Antibody variants against the flagellar protein FliT

An arginine on one helix of FliT, a flagellar protein from Marinomonas, marked out this binding site: the starting antibody Fv met it with both a negative charge and aromatic rings. All structures and binding outcomes described here were predicted by computer from a modelled interface, and none was measured.

Target sequence: MFDMSHLTELSATLEQSVIEKDIEKIQLLCEENDRFILTIQPLENPVDNGKVKRFILLHQAATQLIRDVHAEMQKQLYQTNKTRKGVSKYKGVKNAE

Starting design: VH: QVQLQESGPGLVKPSETLSLTCTVSGFSISYEDWHWVRQAPGKGLEWLGVITSNGNTNYNTPFTSRLTISVDTSKNQFSLKLSSVTAADTAVYYCARADVFYLAHWGQGTLVTVSS VL: EIVLTQSPDFQSVTPKEKVTITCRASQSVVDFLHWYQQKPDQSPKLLIKHASQSMSGIPSRFSGSGSGTDFTLTINSLEAEDAATYYCQQSDSYPYTFGQGTKLEIK

Backbone model:
Amino acid sequence: MFDMSHLTELSATLEQSVIEKDIEKIQLLCEENDRFILTIQPLENPVDNGKVKRFILLHQAATQLIRDVHAEMQKQLYQTNKTRKGVSKYKGVKNAE
Amino acid sequence: QVQLQESGPGLVKPSETLSLTCTVSGFSISYEDWHWVRQAPGKGLEWLGVITSNGNTNYNTPFTSRLTISVDTSKNQFSLKLSSVTAADTAVYYCARADVFYLAHWGQGTLVTVSS
Amino acid sequence: EIVLTQSPDFQSVTPKEKVTITCRASQSVVDFLHWYQQKPDQSPKLLIKHASQSMSGIPSRFSGSGSGTDFTLTINSLEAEDAATYYCQQSDSYPYTFGQGTKLEIK
């Protein structure tokens, strides 16, 4: 069951994490929220739909930030592996898709 | 401390291109949204546009054909080019960084005068 | 484009009085409405984000309220240093827009 007060809390937490660039926290939040996003349906209350829009926009921004950081980390790992040293495990990266 | 500093010519001739650079110090330009805002003398604030962290731009409607915002990550700078200027483009130009949805950090502003 | 209309355009006020500035949006911006203070010859300074959340270091006499289309900035017990122009700004959708500004002067 979806709770509007929970949505407001998720939005505030995600926004602050994006501001702080706390990549590991953002990644965890985005992974937990992906299934929640799929359950969102249009609400009758226009104010509540506006809050849902805010959350979706935050989630999209957070997801894009994670993708950008992940791409940079993979670029750095590729450059290190050109010296034929061993392959380091990816830190904190878990592909949700 | 995030510091933003606008630089560029203070005088531009009509029909030419106004070109400004915002230098960011104390903070990486990557992963942030960078905005330009201007203020004509004695007037209010006017949002010009943004370049977002993924390189996408969005420009205020009157400027869509004349405005270009770009980023140079190697210099930690982003820039504004406004073509075909007139006296109406005389303003103080501010660069700013958004904390997602609001402009939390502003440069000092630089006056650009368009005059023949 | 979302138009923000502030009221009043100008107000001359006595120190220690309460000042109320309104911002009306042409369509709902939810809580994507932010307030800035600009003193003469200075850059704008963010005071209030998301309608009612004060930025760190902002004096407690400043508060914001509202959601949707009607928003208010309140200065409880005005001080001389509050003489400035105040702007609301929405970030619900591009293009971002500012209100026309409200200039406060001290009597």
């Amino acid at each position: 069951m979806f709770d509007m007060s929970h949505l407001t809390e998720l939005s505030a937490t995600l926004e602050q994490s994006v501001i702080e660039k706390d990549i590991e926290k953002i990644q965890l939040l985005c992974e937990e929220n992906d299934r929640f996003i799929l359950t969102i349906q249009p609400l009758e209350n226009p104010v509540d739909n506006g809050k849902v829009k805010r959350f979706i926009l935050l989630h999209q921004a957070a997801t894009q930030l994670i993708r950008d950081v992940h791409a940079e980390m993979q670029k750095q790992l590729y450059q290190t592996n050109k010296t034929r040293k061993g392959v380091s495990k990816y830190k904190g990266v878990k592909n949700a898709e | 401390q995030v510091q933003l500093q606008e630089s560029g010519p203070g005088l531009v001739k009509p029909s030419e291109t106004l070109s400004l650079t915002c230098t960011v110090s104390g903070f990486s330009i990557s992963y942030e949204d960078w905005h330009w805002v201007r203020q004509a003398p004695g007037k209010g604030l006017e949002w010009l546009g943004v370049i977002t962290s993924n390189g996408n731009t969005n420009y205020n409607t009157p400027f869509t054909s004349r405005l270009t915002i770009s980023v140079d990550t190697s210099k930690n700078q982003f820039s504004l080019k406004l073509s075909s200027v007139t006296a109406a483009d005389t303003a103080v130009y501010y660069c700013a960084r958004a904390d997602v949805f609001y402009l939390a950090h502003w440069g000092q502003g630089t006056l650009v005068t368009v005059s023949s | 484009e979302i138009v923000l209309t502030q009221s009043p355009d100008f107000q001359s006020v006595t120190p220690k009085e309460k000042v109320t500035i309104t911002c009306r949006a042409s369509q709902s911006v939810v809580d994507f409405l932010h307030w800035y203070q600009q003193k003469p010859d200075q850059s704008p300074k963010l005071l209030i984000k998301h309608a009612s959340q004060s930025m760190s270091g902002i004096p407690s006499r400043f508060s914001g309220s509202g959601s949707g289309t009607d928003f208010t900035l309140t200065i409880n017990s005005l001080e001389a240093e509050d003489a400035a122009t105040y702007y609301c700004q929405q970030s619900d959708s591009y293009p971002y827009t500012f209100g026309q500004g409200t200039k406060l002067e001290i009597k």

HC and LC denote the antibody's heavy and light chains, each numbered sequentially. The arginine, target Arg54, formed a salt bridge with LC Asp31 and lay against LC Phe32 and LC His50. The HC loops covered hydrophobic parts of the mostly helical site, including target Val18, Ile19, Leu58 and Leu65. Each variant was built on, and compared with, the best design so far, called the baseline.

1. HC Ser30 was mutated to Lys and HC Asn54 to Arg. The serine, in CDR-H1, had no steady partner, and the asparagine, in CDR-H2, only grazed target Gln64 and Asp68. The predicted effect was positive, and both mutations entered the baseline. HC Lys30 formed a salt bridge with target Glu72, while HC Arg54 formed one with target Asp68 and rested against Gln64. Long, basic side chains probably suited this acidic stretch of helix, though neither mutation could be credited alone.

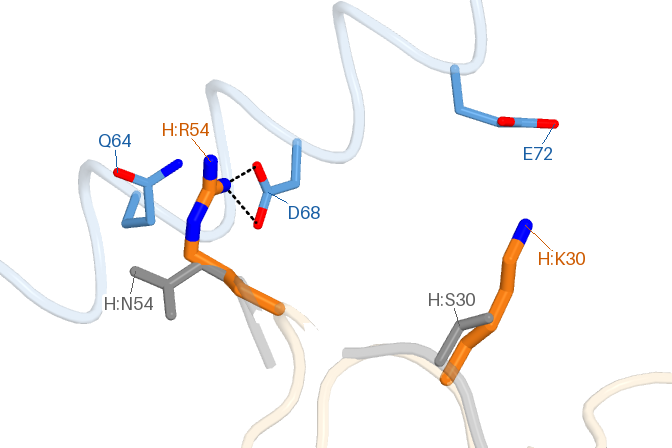
HC Ser30 to Lys and HC Asn54 to Arg, with old side chains in gray, new ones in orange, and target Gln64, Asp68 and Glu72 in blue. These views use one predicted model apiece and draw its polar contacts as dashes; a bond that most other predictions lack is treated as absent in the text.

2. This variant combined HC Glu32 to Gln with HC Phe101 to Glu. The original glutamate had a salt bridge to target Lys21, and the phenylalanine covered target Leu57 and Leu58. The predicted effect was strongly negative, and the antibody could not be placed reliably. Losing a charge pair, setting a charge against leucines, or both may have been responsible.

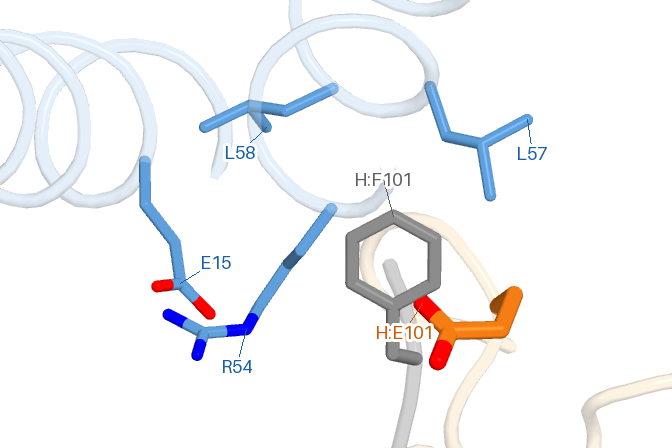
HC Phe101 to Glu, with target Glu15, Arg54, Leu57 and Leu58.

3. HC Arg54, which contacted target Gln64 and Asp68, became Lys, and LC His50, which hydrogen-bonded to target Glu15 and touched target Arg54, became Phe. The predicted effect was neutral, so the baseline stood. The lysine kept the salt bridge to Asp68 and the phenylalanine still met target Arg54, suggesting that the pair preserved the more useful contacts.

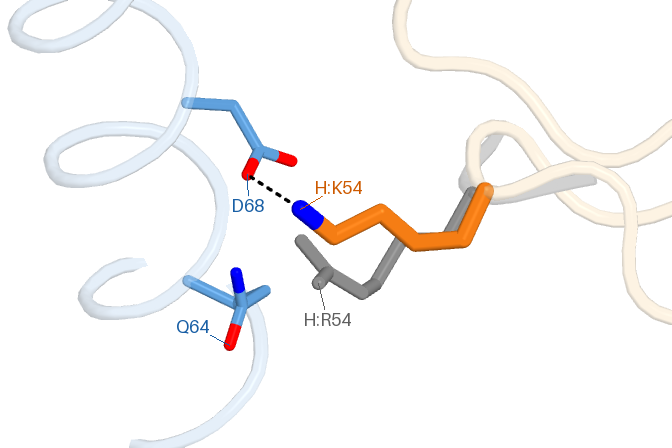
HC Arg54 to Lys, with target Gln64 and Asp68.

4. In CDR-H3, HC Arg97 went to Tyr and HC Val100 to Thr. The arginine had brushed target Ile19, and the valine had sat against target Val18. Together they had a negative predicted effect and were dropped. No reliable binding geometry emerged, leaving the cause uncertain, although threonine's hydroxyl may have been ill suited to a hydrophobic neighbour.

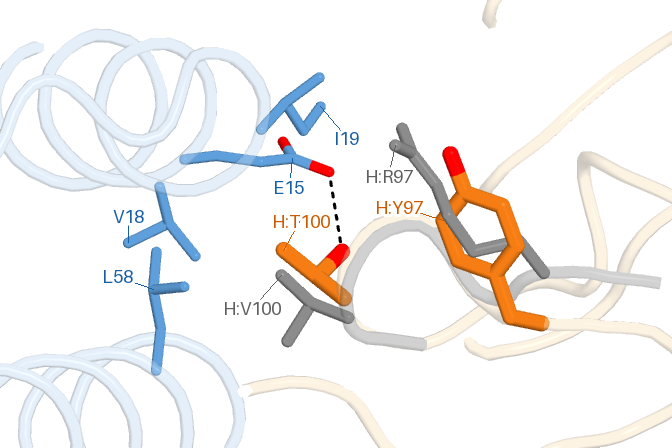
HC Arg97 to Tyr and HC Val100 to Thr, with target Glu15, Val18, Ile19 and Leu58.

5. HC Val100 to Phe was paired with LC Gln53 to Asp. The valine touched target Val18, while the glutamine scarcely reached target Arg54. Predicted binding was essentially unchanged, and neither mutation was kept. The phenylalanine spread across target Glu15, Val18, Leu58 and Ala61, and the aspartate formed a salt bridge with target Arg54. However, LC His50 lost its hydrogen bond to Glu15, so gains and losses may have cancelled.

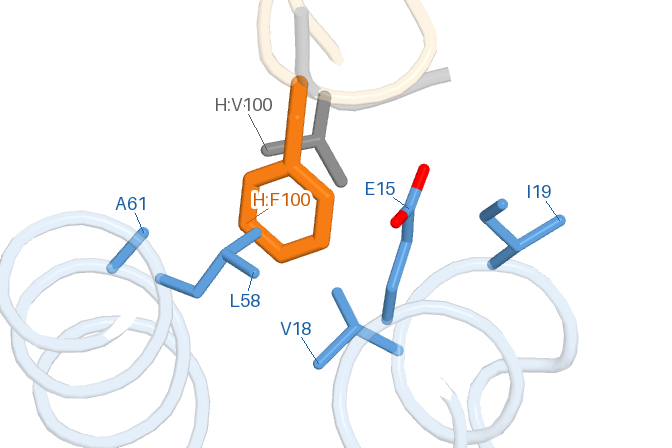
HC Val100 to Phe, with target Glu15, Val18, Ile19, Leu58 and Ala61.

6. HC Lys30, the salt-bridge partner of target Glu72, was mutated to Arg. With a neutral predicted effect, the lysine stayed. Arginine made the same bridge, so the charge seemed to matter more than the group carrying it.

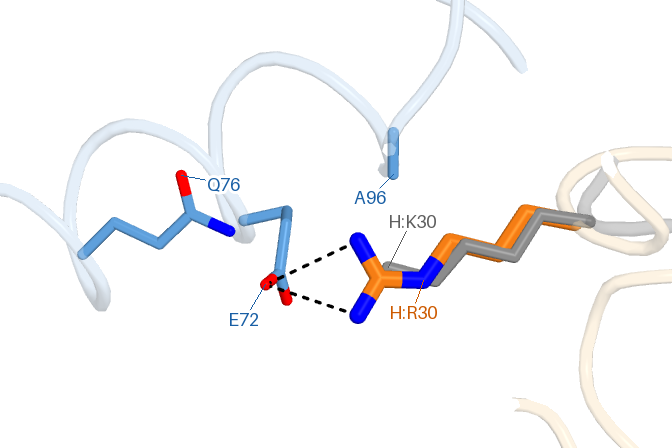
HC Lys30 to Arg, with target Glu72, Gln76 and Ala96.

7. HC Tyr102 to Glu replaced a residue that both leaned on target Glu15 and hydrogen-bonded to it. The predicted effect was neutral, and the tyrosine remained. The new carboxylate sat near that of Glu15, where repulsion would be expected, so the contacts did not explain this tolerance.

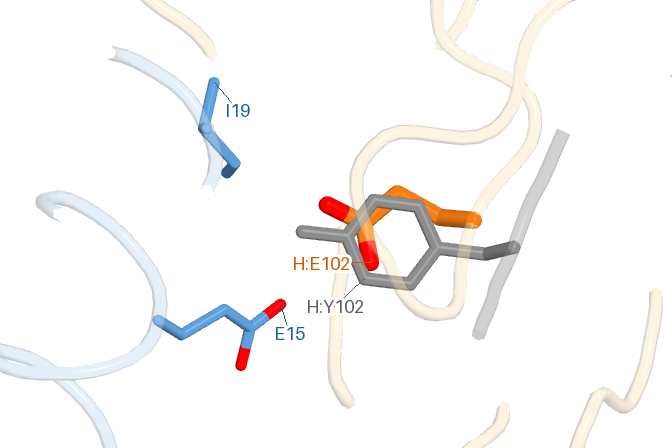
HC Tyr102 to Glu, with target Glu15 and Ile19.

8. HC Glu32, which paired with Lys21 in a target loop, became Arg. The predicted effect was large and negative, and the mutation was discarded. No dependable placement was found, but reversing the charge probably turned an attraction to the lysine into a repulsion.

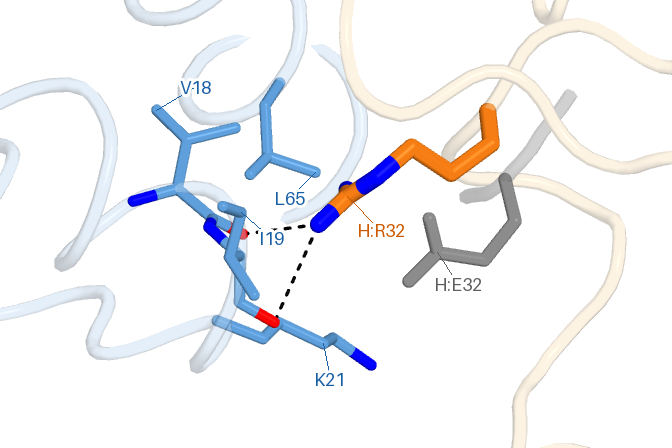
HC Glu32 to Arg, with target Val18, Ile19, Lys21 and Leu65.

9. HC Phe101, lying on target Leu57 and Leu58, was mutated to Trp. This had a positive predicted effect and gave a new baseline. The tryptophan retained both leucines and also reached target Arg54. Its larger ring system probably covered more of the hydrophobic patch while offering the arginine a flat surface.

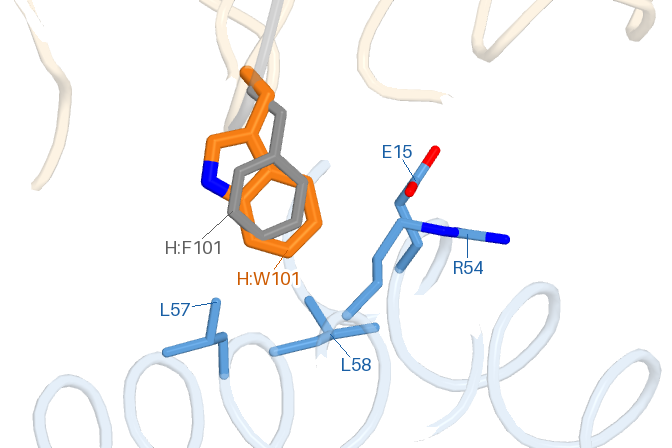
HC Phe101 to Trp, with target Glu15, Arg54, Leu57 and Leu58.

10. HC Tyr31 to Ile altered a CDR-H1 residue that spanned target Lys21, Leu65, Asp68 and Val69. The predicted effect was strongly negative, so the tyrosine was kept. Isoleucine reached only Leu65, suggesting that hydrophobicity could not substitute for the length and breadth of the ring.

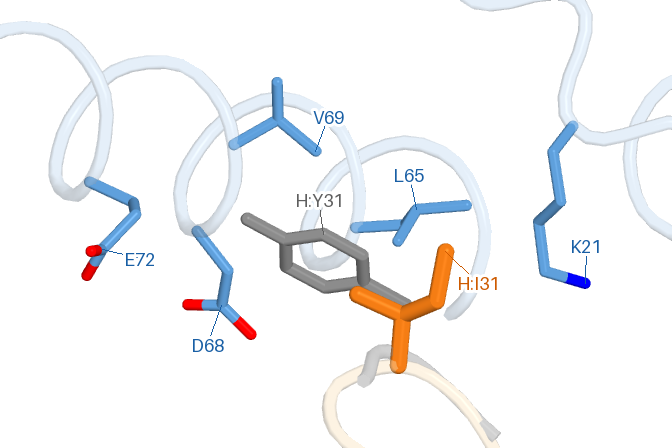
HC Tyr31 to Ile, with target Lys21, Leu65, Asp68, Val69 and Glu72.

11. In CDR-L1, LC Asp31, salt-bridged to target Arg54, became Lys. A large negative effect was predicted, and the baseline held. The complex could not be modelled with confidence, but a positive charge beside the arginine would probably have been repelled.

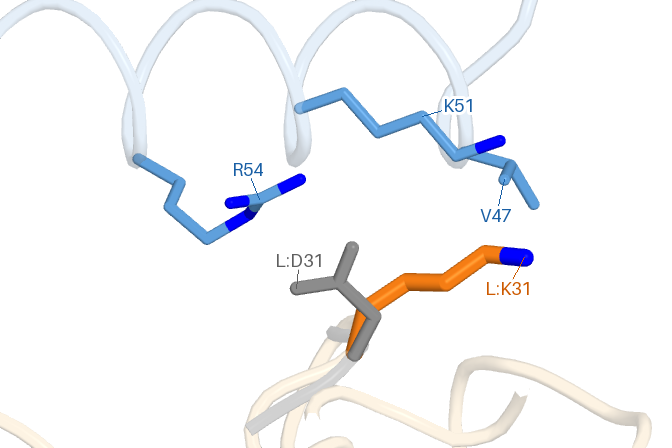
LC Asp31 to Lys, overlaid on the baseline's pose, with target Val47, Lys51 and Arg54.

12. LC Asp31 to Asn exchanged the same partner of target Arg54 for an uncharged residue of similar size. The predicted effect was neutral, and the aspartate stayed. Asparagine only skimmed target Lys51. Elsewhere, HC Trp101 left target Leu58 and gained packing and a hydrogen bond with target Glu15, LC Lys49 lost its salt bridge to Glu15, and LC Asp92 gained a backbone hydrogen bond with target Arg54. The bridge from LC Asp31 thus appeared dispensable, perhaps because other contacts compensated.

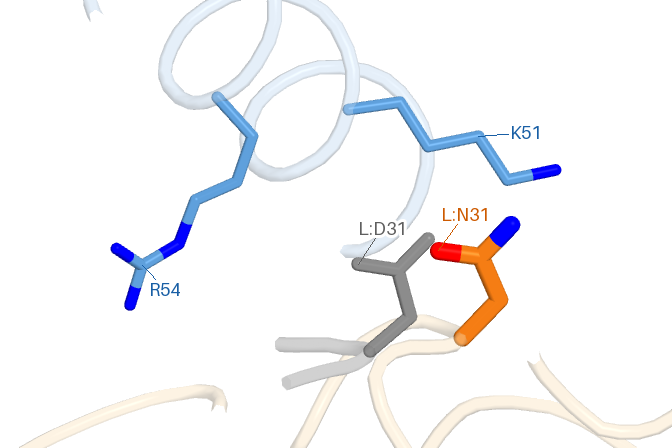
LC Asp31 to Asn, with target Lys51 and Arg54.

13. HC Tyr31, still against target Lys21, Leu65, Asp68 and Val69, was mutated to Val. The variant was set aside after a sharply negative predicted effect. Like isoleucine, valine touched only Leu65. Added packing of HC Lys30 with target Glu72 and HC Val100 with target Leu58, plus a salt bridge from LC Asp92 to target Lys53, apparently could not make up for the ring.

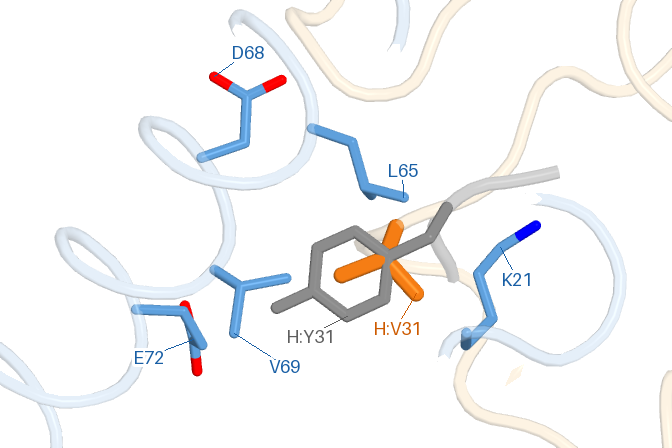
HC Tyr31 to Val, with target Lys21, Leu65, Asp68, Val69 and Glu72.

14. LC Asp31 to Tyr put an aromatic residue in place of the acid paired with target Arg54. Its predicted effect was strongly negative, and it was not carried forward. There was no trustworthy structure to inspect. Since asparagine had been tolerated, bulk was a likelier cause than loss of charge.

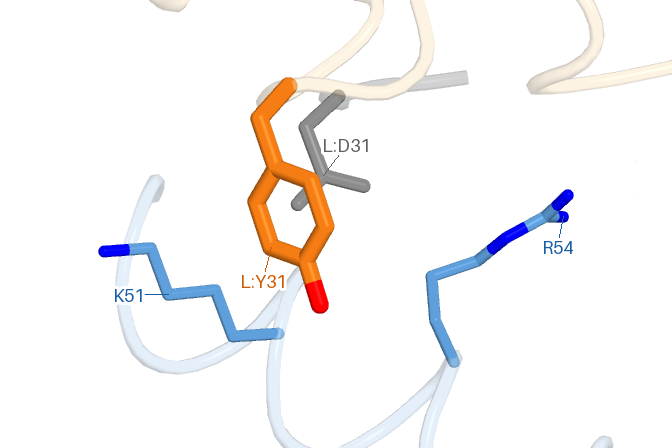
LC Asp31 to Tyr, with target Lys51 and Arg54.

15. HC Trp101, which covered target Arg54, Leu57 and Leu58, became Ser. The predicted effect was heavily negative, and the tryptophan was retained. The antibody's position became uncertain, presumably because a small polar residue left the leucine patch uncovered.

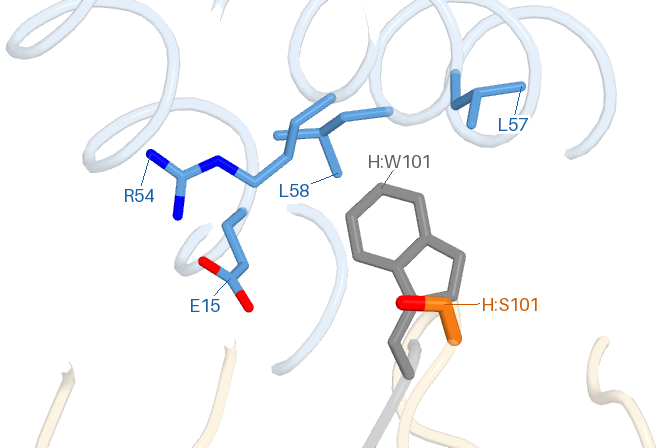
HC Trp101 to Ser, with target Glu15, Arg54, Leu57 and Leu58.

16. In CDR-L2, LC His50 was mutated to Glu. The histidine had hydrogen-bonded to target Glu15 and rested on target Arg54. The predicted effect was positive, and the glutamate joined the baseline. It stayed against the arginine and added a salt bridge to it, while HC Val100 picked up target Leu58 and LC Phe32 picked up target Leu57. These gains seemingly outweighed the lost hydrogen bond and the like charge of nearby Glu15.

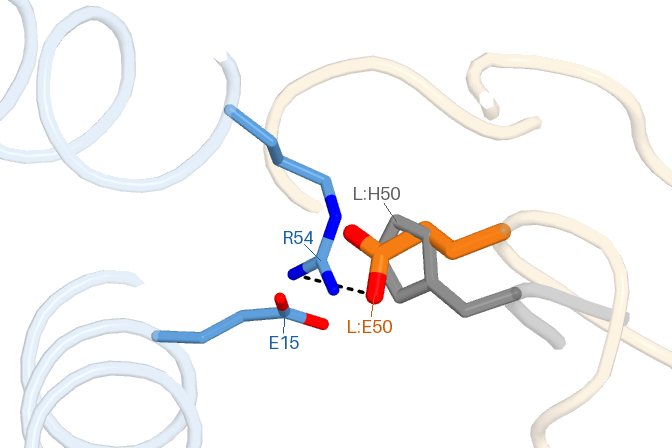
LC His50 to Glu, with target Glu15 and Arg54.

17. HC Tyr102, with its packing and hydrogen bond to target Glu15, became Met. The predicted effect was negative, leaving the baseline in place. Methionine hardly reached Glu15, HC Val100 lost target Leu58, and LC Ser67 lost target Val47. Glutamate had been tolerated here on an earlier baseline, so the wider loosening or the changed surroundings may have mattered more than the hydrogen bond itself.

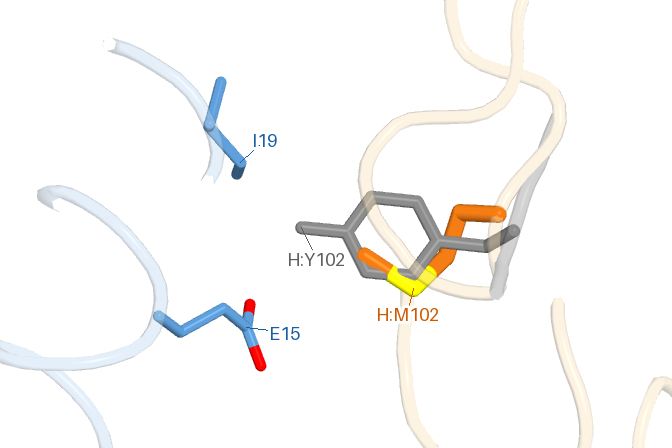
HC Tyr102 to Met, with target Glu15 and Ile19.

18. HC Tyr102 to Leu came with LC Val30 to Ser. The tyrosine had engaged target Glu15, and the valine had lain against target Gly50 and Lys53. The pair had a strongly negative predicted effect and was rejected. Leucine and serine made only glancing contact with Glu15 and Gly50, respectively. Packing was also lost between HC Tyr31 and target Lys21 and between LC Asp31 and target Arg54, although LC Asp92 gained a salt bridge to Lys53. A generally looser fit was the likely cause, but each mutation's share was unknown.

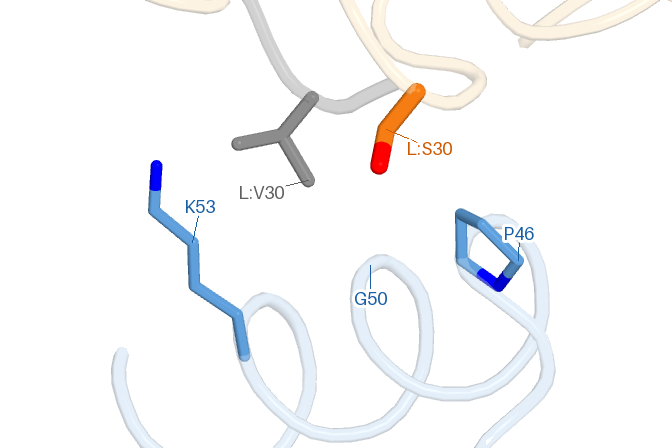
LC Val30 to Ser, with target Pro46, Gly50 and Lys53.

The best design overall was variant 16, carrying HC Ser30 to Lys, HC Asn54 to Arg, HC Phe101 to Trp and LC His50 to Glu. Its predicted binding was far better than that of the start, and its interface was modelled with moderate confidence.

Final design: VH: QVQLQESGPGLVKPSETLSLTCTVSGFSIKYEDWHWVRQAPGKGLEWLGVITSRGNTNYNTPFTSRLTISVDTSKNQFSLKLSSVTAADTAVYYCARADVWYLAHWGQGTLVTVSS VL: EIVLTQSPDFQSVTPKEKVTITCRASQSVVDFLHWYQQKPDQSPKLLIKEASQSMSGIPSRFSGSGSGTDFTLTINSLEAEDAATYYCQQSDSYPYTFGQGTKLEIK

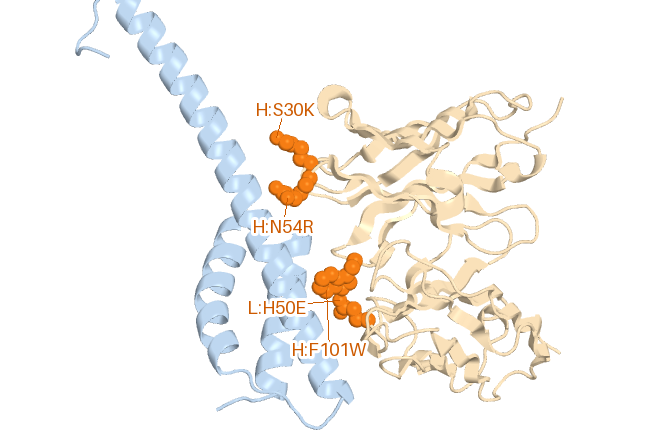
The whole final complex, with the target in pale blue, the antibody in pale orange, and side chains that differ from the start as orange spheres.

The predictions favored large aromatic residues on FliT's hydrophobic patches: Tyr at HC 31 over target Leu65 and Val69, and Trp, ahead of Phe, at HC 101 over target Leu57 and Leu58. Around these, they favored complementary charges, with Glu at HC 32 for target Lys21 and Glu at LC 50 for target Arg54. Basic residues at HC 30 and HC 54, facing target Glu72 and Asp68, helped as a pair, and either Lys or Arg appeared to serve. LC 31 suited a compact Asp or Asn, and Tyr at HC 102 was never bettered.

The changes to avoid, by the same predictions, were charge reversal at HC 32 or LC 31, bulk at LC 31, short branched residues at HC 31, a small polar residue at HC 101, and Met at HC 102. Extra contacts alone did not guarantee better predicted binding.